# Designing an antibody Fv against a Pseudomonas acyl carrier protein

The target is an acyl carrier protein from an unclassified Pseudomonas.

Target sequence: MDYFKSTRRNITPNSRLVEDLYIDSMSLVELVMALNESFAIELPEDEVAQWKTVRDICTSIVSCPHTMS

Starting Fv, with each chain numbered sequentially: VH: EVQLVQSGGGLVQPGRSLRLSCTASGFTSRPLQYSWVRQAPGKGLEWVGFIRNVAGVITTEYAASVKGRFTISRDDSKSIAYLQMNSLKTEDTAVYYCTRLEIKNIYWGQGTLVTVSS VL: DVVMTQSPLSLPVTPGEPASISCRSSQSLLSSLGFNRLDWYLQKPGQSPQLLIYLASKRASGVPDRFSGSGSGTDFTLKISRVEAEDVGVYYCMQQIPNSPATFGPGTKVDIK

Computed backbone of the complex, before any changes:
Amino acid sequence: MDYFKSTRRNITPNSRLVEDLYIDSMSLVELVMALNESFAIELPEDEVAQWKTVRDICTSIVSCPHTMS
Amino acid sequence: EVQLVQSGGGLVQPGRSLRLSCTASGFTSRPLQYSWVRQAPGKGLEWVGFIRNVAGVITTEYAASVKGRFTISRDDSKSIAYLQMNSLKTEDTAVYYCTRLEIKNIYWGQGTLVTVSS
Amino acid sequence: DVVMTQSPLSLPVTPGEPASISCRSSQSLLSSLGFNRLDWYLQKPGQSPQLLIYLASKRASGVPDRFSGSGSGTDFTLKISRVEAEDVGVYYCMQQIPNSPATFGPGTKVDIK
Repeated sequence: MDYFKSTRRNITPNSRLVEDLYIDSMSLVELVMALNESFAIELPEDEVAQWKTVRDICTSIVSCPHTMS
Repeated sequence: EVQLVQSGGGLVQPGRSLRLSCTASGFTSRPLQYSWVRQAPGKGLEWVGFIRNVAGVITTEYAASVKGRFTISRDDSKSIAYLQMNSLKTEDTAVYYCTRLEIKNIYWGQGTLVTVSS
Repeated sequence: DVVMTQSPLSLPVTPGEPASISCRSSQSLLSSLGFNRLDWYLQKPGQSPQLLIYLASKRASGVPDRFSGSGSGTDFTLKISRVEAEDVGVYYCMQQIPNSPATFGPGTKVDIK
């Protein structure tokens, strides 16, 4: 489920996107693009704006309506 | 429907201050980033700075030419970004654009002319 | 700072013909996620700039498919498959890699000849 390409092996659902993983705004855009493609979904921008941890990302992916192409 | 409307420009003397505003409407969430870009008359585009909100963490960066004189801020409850410009120089004369980063687009305001002249 | 260059700086075109603009950066724009942090903007006469291409190759919403972006690392190209009169203006590339000020290329002025 975790598509984050960090070199860190200790990524957990509680890992914080900025403080622990150093995600910036453009990295977040890139991550959303990668996830949308991989899962054939469209992550809602309002949910993305609220993300703080890896768990938040996973929750958004699981609850996102699937739109298979 | 989505719009960035800018205000606050004008003619000022060197050494004075101005605050530019950028009011967003029609968007469904707070943006990851606002930026300011300027364009001197007849010249190309120059990045001024950005303000980011990622996971509730606010960060800013500025071009060397304005660092220490300009401050970018945002009020997400009002969907407004600000550019506070202090100690203005004639070299700061430009049209100032605000931008708003969304996942699939970057939106630009209409531009605000700032003229710094004796 | 990352230096951006463009060529040509002036590009007279005939409607219906293709056009190509080159952008080069002094450093790689490839991110750790495998995306190139290179945008293309068009500023039509008297207007604000508008985004055409982001992440080197992705068209922004509402941009016609005659516009395409390609390239990776330090060399990038914007192509217009069939130029239209409404495509006149100044085209800018821009980079925003982490931990560096964003910078624009000098612009390419496209005019109908």

All structures and binding effects here are computer predictions, not measurements.

## Contacts with the target's Glu30 and Glu45

What does L:Phe35Tyr do? This phenylalanine in CDR-L1 rests against the target's Glu30 and Met33. (H: and L: mark the antibody's heavy and light chains; residues without a prefix are the target's.)

Result: The modelled interface is about as good as before, so phenylalanine stays. Tyrosine keeps the Glu30 contact but loses Met33, and its hydroxyl finds no partner on the target.

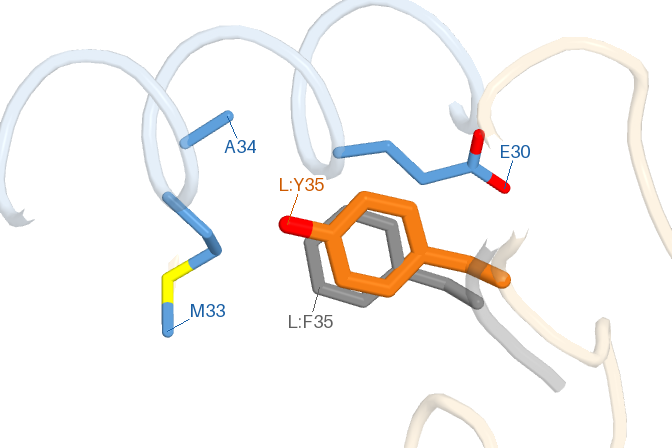
L:Phe35Tyr near Glu30, Met33 and Ala34, with the old side chain gray, the new one orange and target residues blue. These views use one predicted model apiece and draw its polar contacts as dashes; a bond that most other predictions lack is treated as absent in the text.

How does H:Glu102Gly fare? This CDR-H3 glutamate sits close to Glu45, another negative charge.

Result: The modelled interface improves, and the mutant becomes the best design so far. Glycine itself hardly reaches the target, but H:Ile103 gains a backbone hydrogen bond to Glu45, H:Leu101 meets Val29, and L:Lys58 forms a salt bridge with Glu37. Removing the repulsion probably lets the loop settle closer.

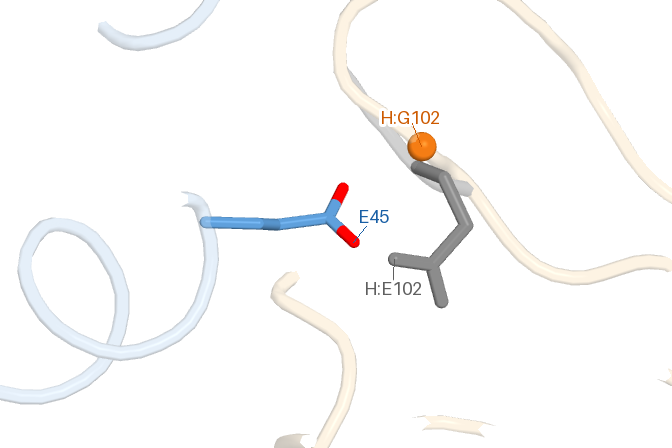
H:Glu102Gly beside Glu45.

## The loops facing the target's helices

What happens with H:Leu32Tyr + L:Leu55Lys? The first leucine, in CDR-H1, touches Leu28; the second, in CDR-L2, touches Glu30.

Result: The pair scores below the best design so far and is dropped. Tyrosine adds Val48 and Ala49, while lysine reaches Met33 and pairs with Glu30. However, L:Arg37 loses its salt bridge to Asp24 and L:Lys58 its bridge to Glu37. The new contacts may displace existing ones, though neither change can be blamed alone.

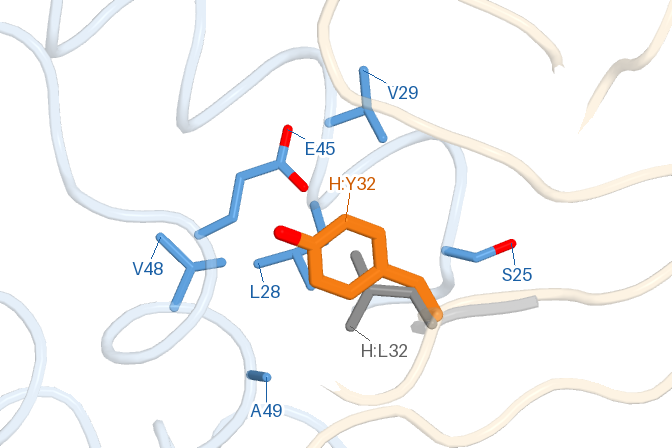
H:Leu32Tyr with Ser25, Leu28, Val29, Glu45, Val48 and Ala49.

What about H:Ser29Val, at a CDR-H1 serine that lies against Asp46?

Result: The change is computed to be unfavorable, and serine remains. Valine touches both Glu45 and Asp46. A nonpolar branch probably suits these carboxylates poorly, shielding them from water without offering a hydrogen bond.

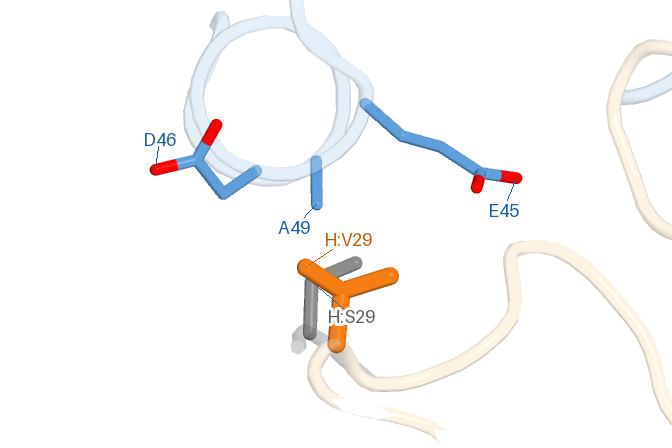
H:Ser29Val near Glu45, Asp46 and Ala49.

How does H:Leu101Phe compare? This CDR-H3 leucine nestles against Ser25, Met26 and Val29.

Result: The modelled interface deteriorates sharply, so leucine is kept. Phenylalanine touches the same three residues, while the distant L:Lys58 bridge to Glu37 disappears. The contacts alone do not explain so large a loss; a broad, rigid ring may fit this helix surface badly.

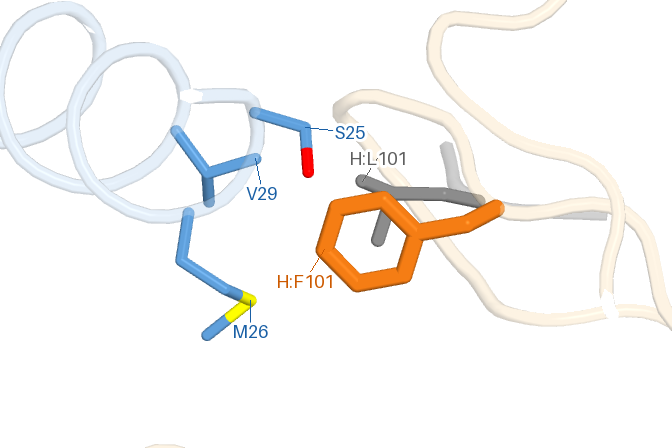
H:Leu101Phe against Ser25, Met26 and Val29.

And H:Leu101Tyr + L:Leu55Phe? These replace the leucine on Ser25, Met26 and Val29 and the leucine on Glu30.

Result: Together they are expected to hurt binding, and neither is kept. L:Phe55 spreads over Met26, Val29, Glu30 and Met33, but H:Tyr101 retains only Met26. That agrees with a poor fit for rings at H:101, although this mutant cannot separate the two effects.

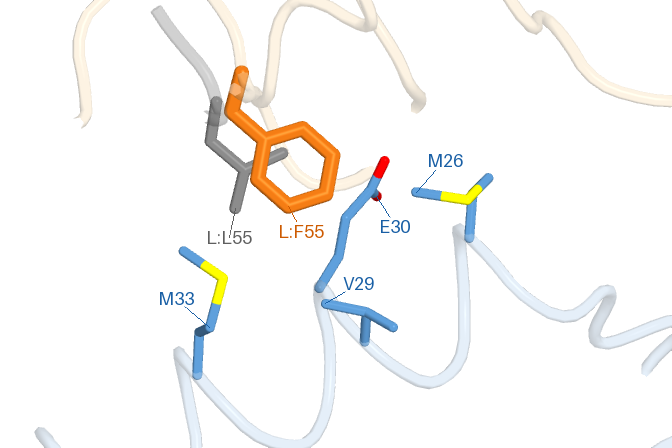
L:Leu55Phe with Met26, Val29, Glu30 and Met33.

What follows from L:Pro98His, where a CDR-L3 proline only grazes Asp24?

Result: The mutant scores level with the best design so far and is set aside. Histidine is just as marginal a neighbor of Asp24, and the L:Lys58 bridge to Glu37 lapses at no evident cost.

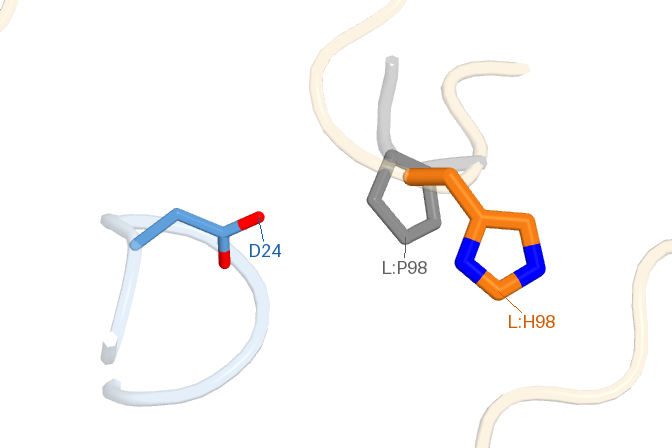
L:Pro98His near Asp24.

What is the effect of H:Leu32Phe, which swaps the leucine touching Leu28 for a ring?

Result: The computed effect is neutral, and leucine stays. Phenylalanine keeps Leu28 and extends to Glu45, Val48 and Ala49. There is evidently room for it, but covering more surface brings no predicted gain.

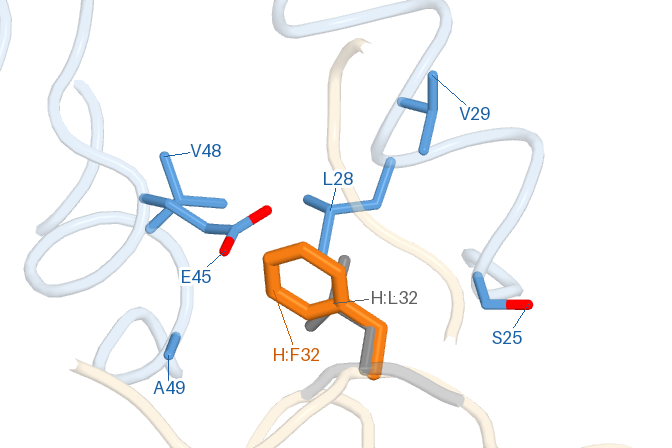
H:Leu32Phe among Ser25, Leu28, Val29, Glu45, Val48 and Ala49.

## CDR-H2 and CDR-H1, around Ser25, Ala49 and Lys52

How does the charge reversal H:Arg52Glu turn out? The CDR-H2 arginine touches Asp24 and Ser25 and hydrogen-bonds to the latter.

Result: This mutant scores above the best design so far and replaces it. Glutamate keeps a hydrogen bond to Ser25 and adds one to its backbone. Ser25 begins a helix, where free backbone NH groups welcome a carboxylate, which may explain why an acid works even near Asp24.

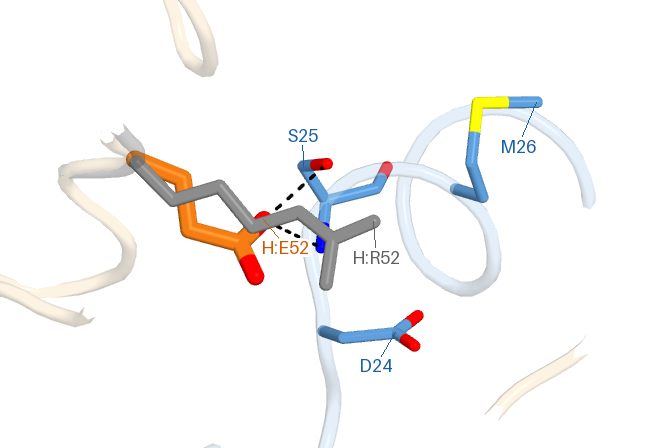
H:Arg52Glu beside Asp24, Ser25 and Met26.

What comes of H:Gly56Asp + H:Val57Ile, also in CDR-H2? The glycine has no lasting target contact, and the valine leans on Val18.

Result: The pair is computed to be favorable, and both changes are carried forward. Aspartate forms a salt bridge with Lys52, while isoleucine continues the Val18 contact. The charge pair is a plausible cause, but this mutant alone cannot assign credit.

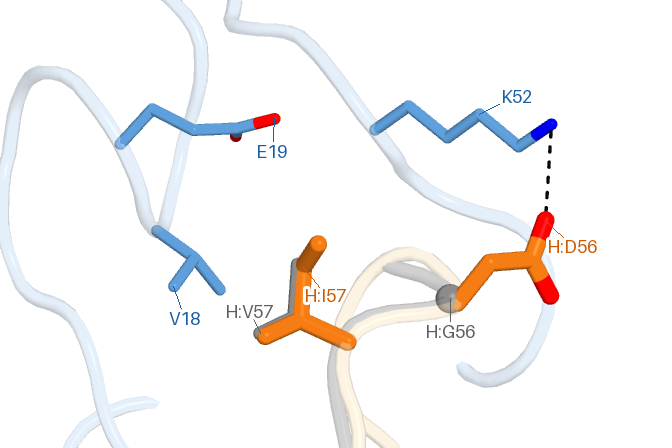
H:Gly56Asp + H:Val57Ile with Val18, Glu19 and Lys52.

What does the reversal H:Ile57Val show, shortening the side chain on Val18 while H:Asp56 remains?

Result: The modelled interface holds steady, and isoleucine is retained. Valine touches Val18 too. Since either residue serves, the preceding gain most likely belongs to H:Asp56.

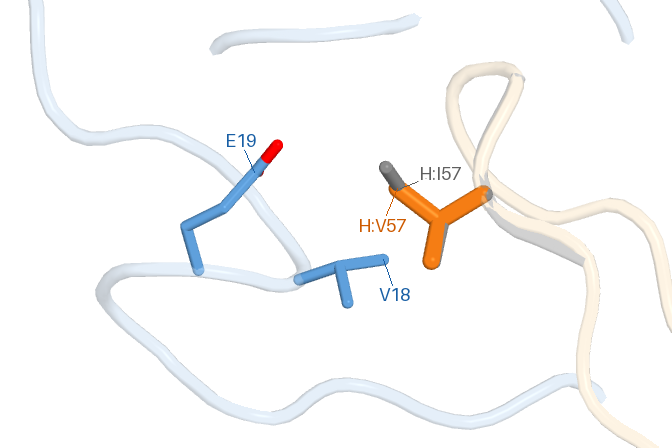
H:Ile57Val near Val18 and Glu19.

What happens with H:Arg30Gly? This CDR-H1 arginine hydrogen-bonds to the backbone of Ala49.

Result: The change is expected to hurt and is discarded. Glycine scarcely reaches Ala49. H:Glu52 also loses its bond to the Ser25 backbone, and L:Lys58 its salt bridge, suggesting that the arginine helps hold the wider interface in position.

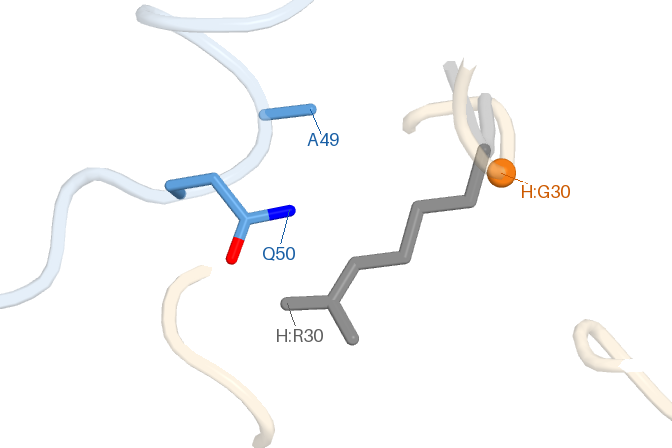
H:Arg30Gly beside Ala49 and Gln50.

How does H:Thr28Asp + H:Asp56Pro fare? The CDR-H1 threonine just brushes Asp46, and the aspartate pairs with Lys52.

Result: The modelled interface deteriorates, so both changes are dropped. Proline gives up Lys52 and only skims Glu19, while H:Asp28 remains at the fringe of Asp46. The lost bridge is a likely cause, but the added acid near Asp46 or proline's rigidity could contribute.

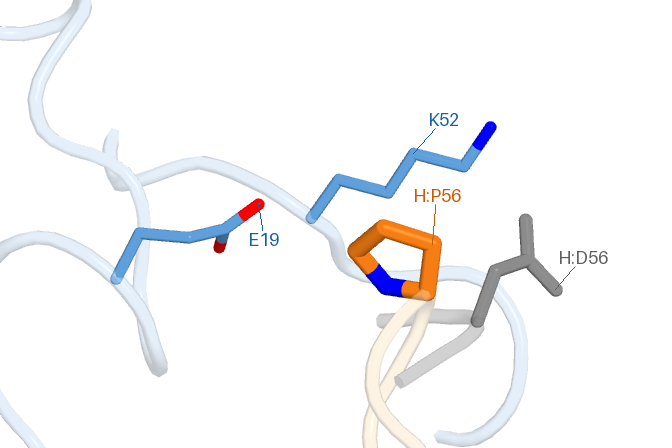
H:Asp56Pro with Glu19 and Lys52.

## The light-chain loops and the Leu28 patch

What about L:Lys58Tyr? The CDR-L2 lysine lies against Met33 and forms a salt bridge with Glu37.

Result: It scores about the same as the best design so far, which keeps lysine. Tyrosine holds on to Met33 without the bridge. That charge pair appears dispensable, so its loss probably does not explain the earlier setbacks.

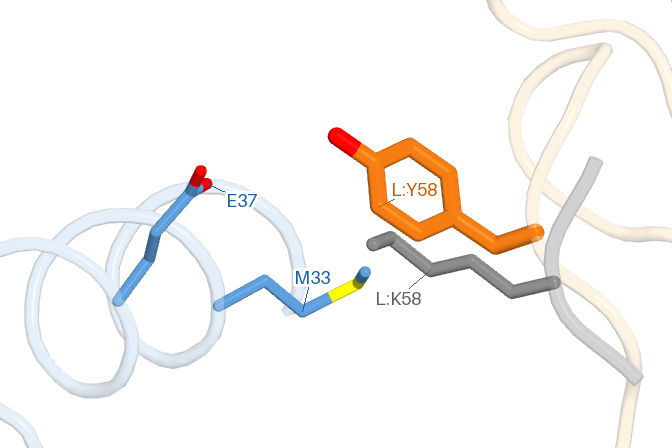
L:Lys58Tyr next to Met33 and Glu37.

What does L:Pro98Ala do at the proline on the edge of Asp24?

Result: It is expected neither to help nor to hurt, and proline stays. Alanine also makes little contact, and L:Phe35 slips off Met33 and Ala34. With histidine neutral too, this position seems peripheral.

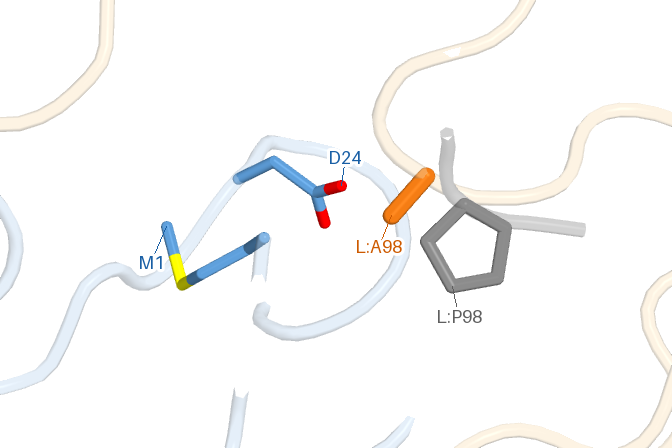
L:Pro98Ala near Met1 and Asp24.

How does L:Ser31Ala compare, given that this CDR-L1 serine hydrogen-bonds to Glu30?

Result: The change is computed to be neutral and is not adopted. Alanine loses the bond and merely skirts Glu30. That glutamate has other partners, including L:Arg37, which may make one hydroxyl expendable.

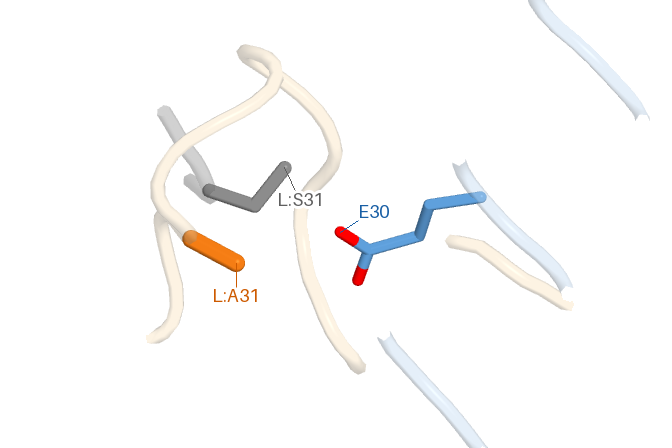
L:Ser31Ala beside Glu30.

And L:Arg37Ser? This CDR-L1 arginine touches Met26, hydrogen-bonds to Ser27 and forms a salt bridge with Glu30.

Result: The modelled interface comes out roughly even, and arginine remains. Serine hydrogen-bonds to Glu30, L:Asn99 gains a backbone hydrogen bond to Asp24, and H:Val54 reaches Asp24 too. These may offset the lost contacts, although H:Glu52 now sits near Asp24's like charge.

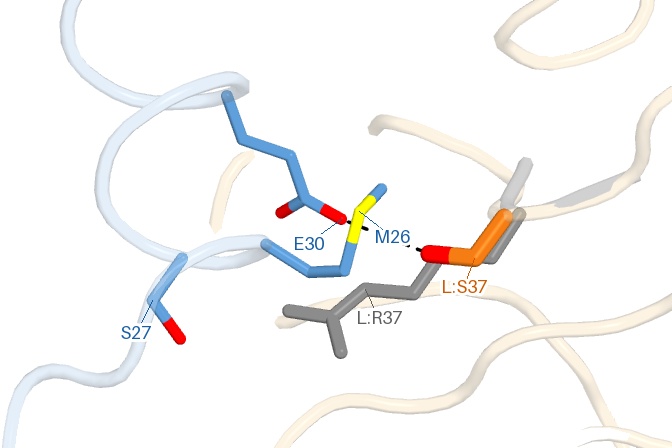
L:Arg37Ser with Met26, Ser27 and Glu30.

What is the effect of H:Leu32Trp, at the leucine resting on Leu28?

Result: The mutant scores below the best design so far and is not kept. Tryptophan spans Ser25, Leu28, Glu45, Val48 and Ala49, but H:Glu52 loses its bond to the Ser25 backbone and two CDR-L1 contacts vanish. Phenylalanine is tolerated here, so the larger double ring may push the target out of place.

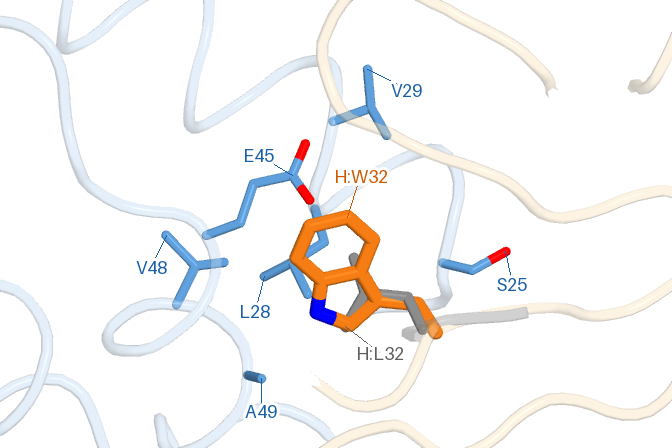
H:Leu32Trp among Ser25, Leu28, Val29, Glu45, Val48 and Ala49.

## What this target wants from a binder

The best design overall carries H:Arg52Glu + H:Gly56Asp + H:Val57Ile + H:Glu102Gly. It scores far above the starting Fv, and its interface is predicted with confidence.

Final sequence: VH: EVQLVQSGGGLVQPGRSLRLSCTASGFTSRPLQYSWVRQAPGKGLEWVGFIENVADIITTEYAASVKGRFTISRDDSKSIAYLQMNSLKTEDTAVYYCTRLGIKNIYWGQGTLVTVSS VL: DVVMTQSPLSLPVTPGEPASISCRSSQSLLSSLGFNRLDWYLQKPGQSPQLLIYLASKRASGVPDRFSGSGSGTDFTLKISRVEAEDVGVYYCMQQIPNSPATFGPGTKVDIK

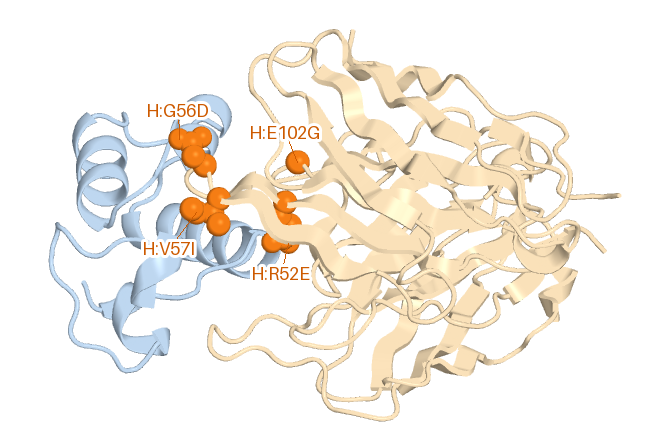
The whole final complex, with the target pale blue, the binder pale orange and side chains that differ from the start as orange spheres.

The predictions favor well-placed polar groups on the heavy chain: glutamate at H:52 for Ser25 and its backbone, aspartate at H:56 for Lys52, and arginine at H:30 for the Ala49 backbone. Beside the acidic Glu45 and Asp46, they prefer glycine to glutamate at H:102 and serine to valine at H:29.

The nonpolar contacts call for moderate size: leucine at H:101 against Met26 and Val29, leucine or phenylalanine at H:32 against Leu28, and valine or isoleucine at H:57 against Val18. The light chain covers Glu30 and Met33 but is more forgiving, with the single changes tried at L:31, L:35, L:37, L:58 and L:98 all computed to be neutral.

The models argue against a ring at H:101, tryptophan at H:32, an acid facing Glu45, and bulk added simply to touch more of the target.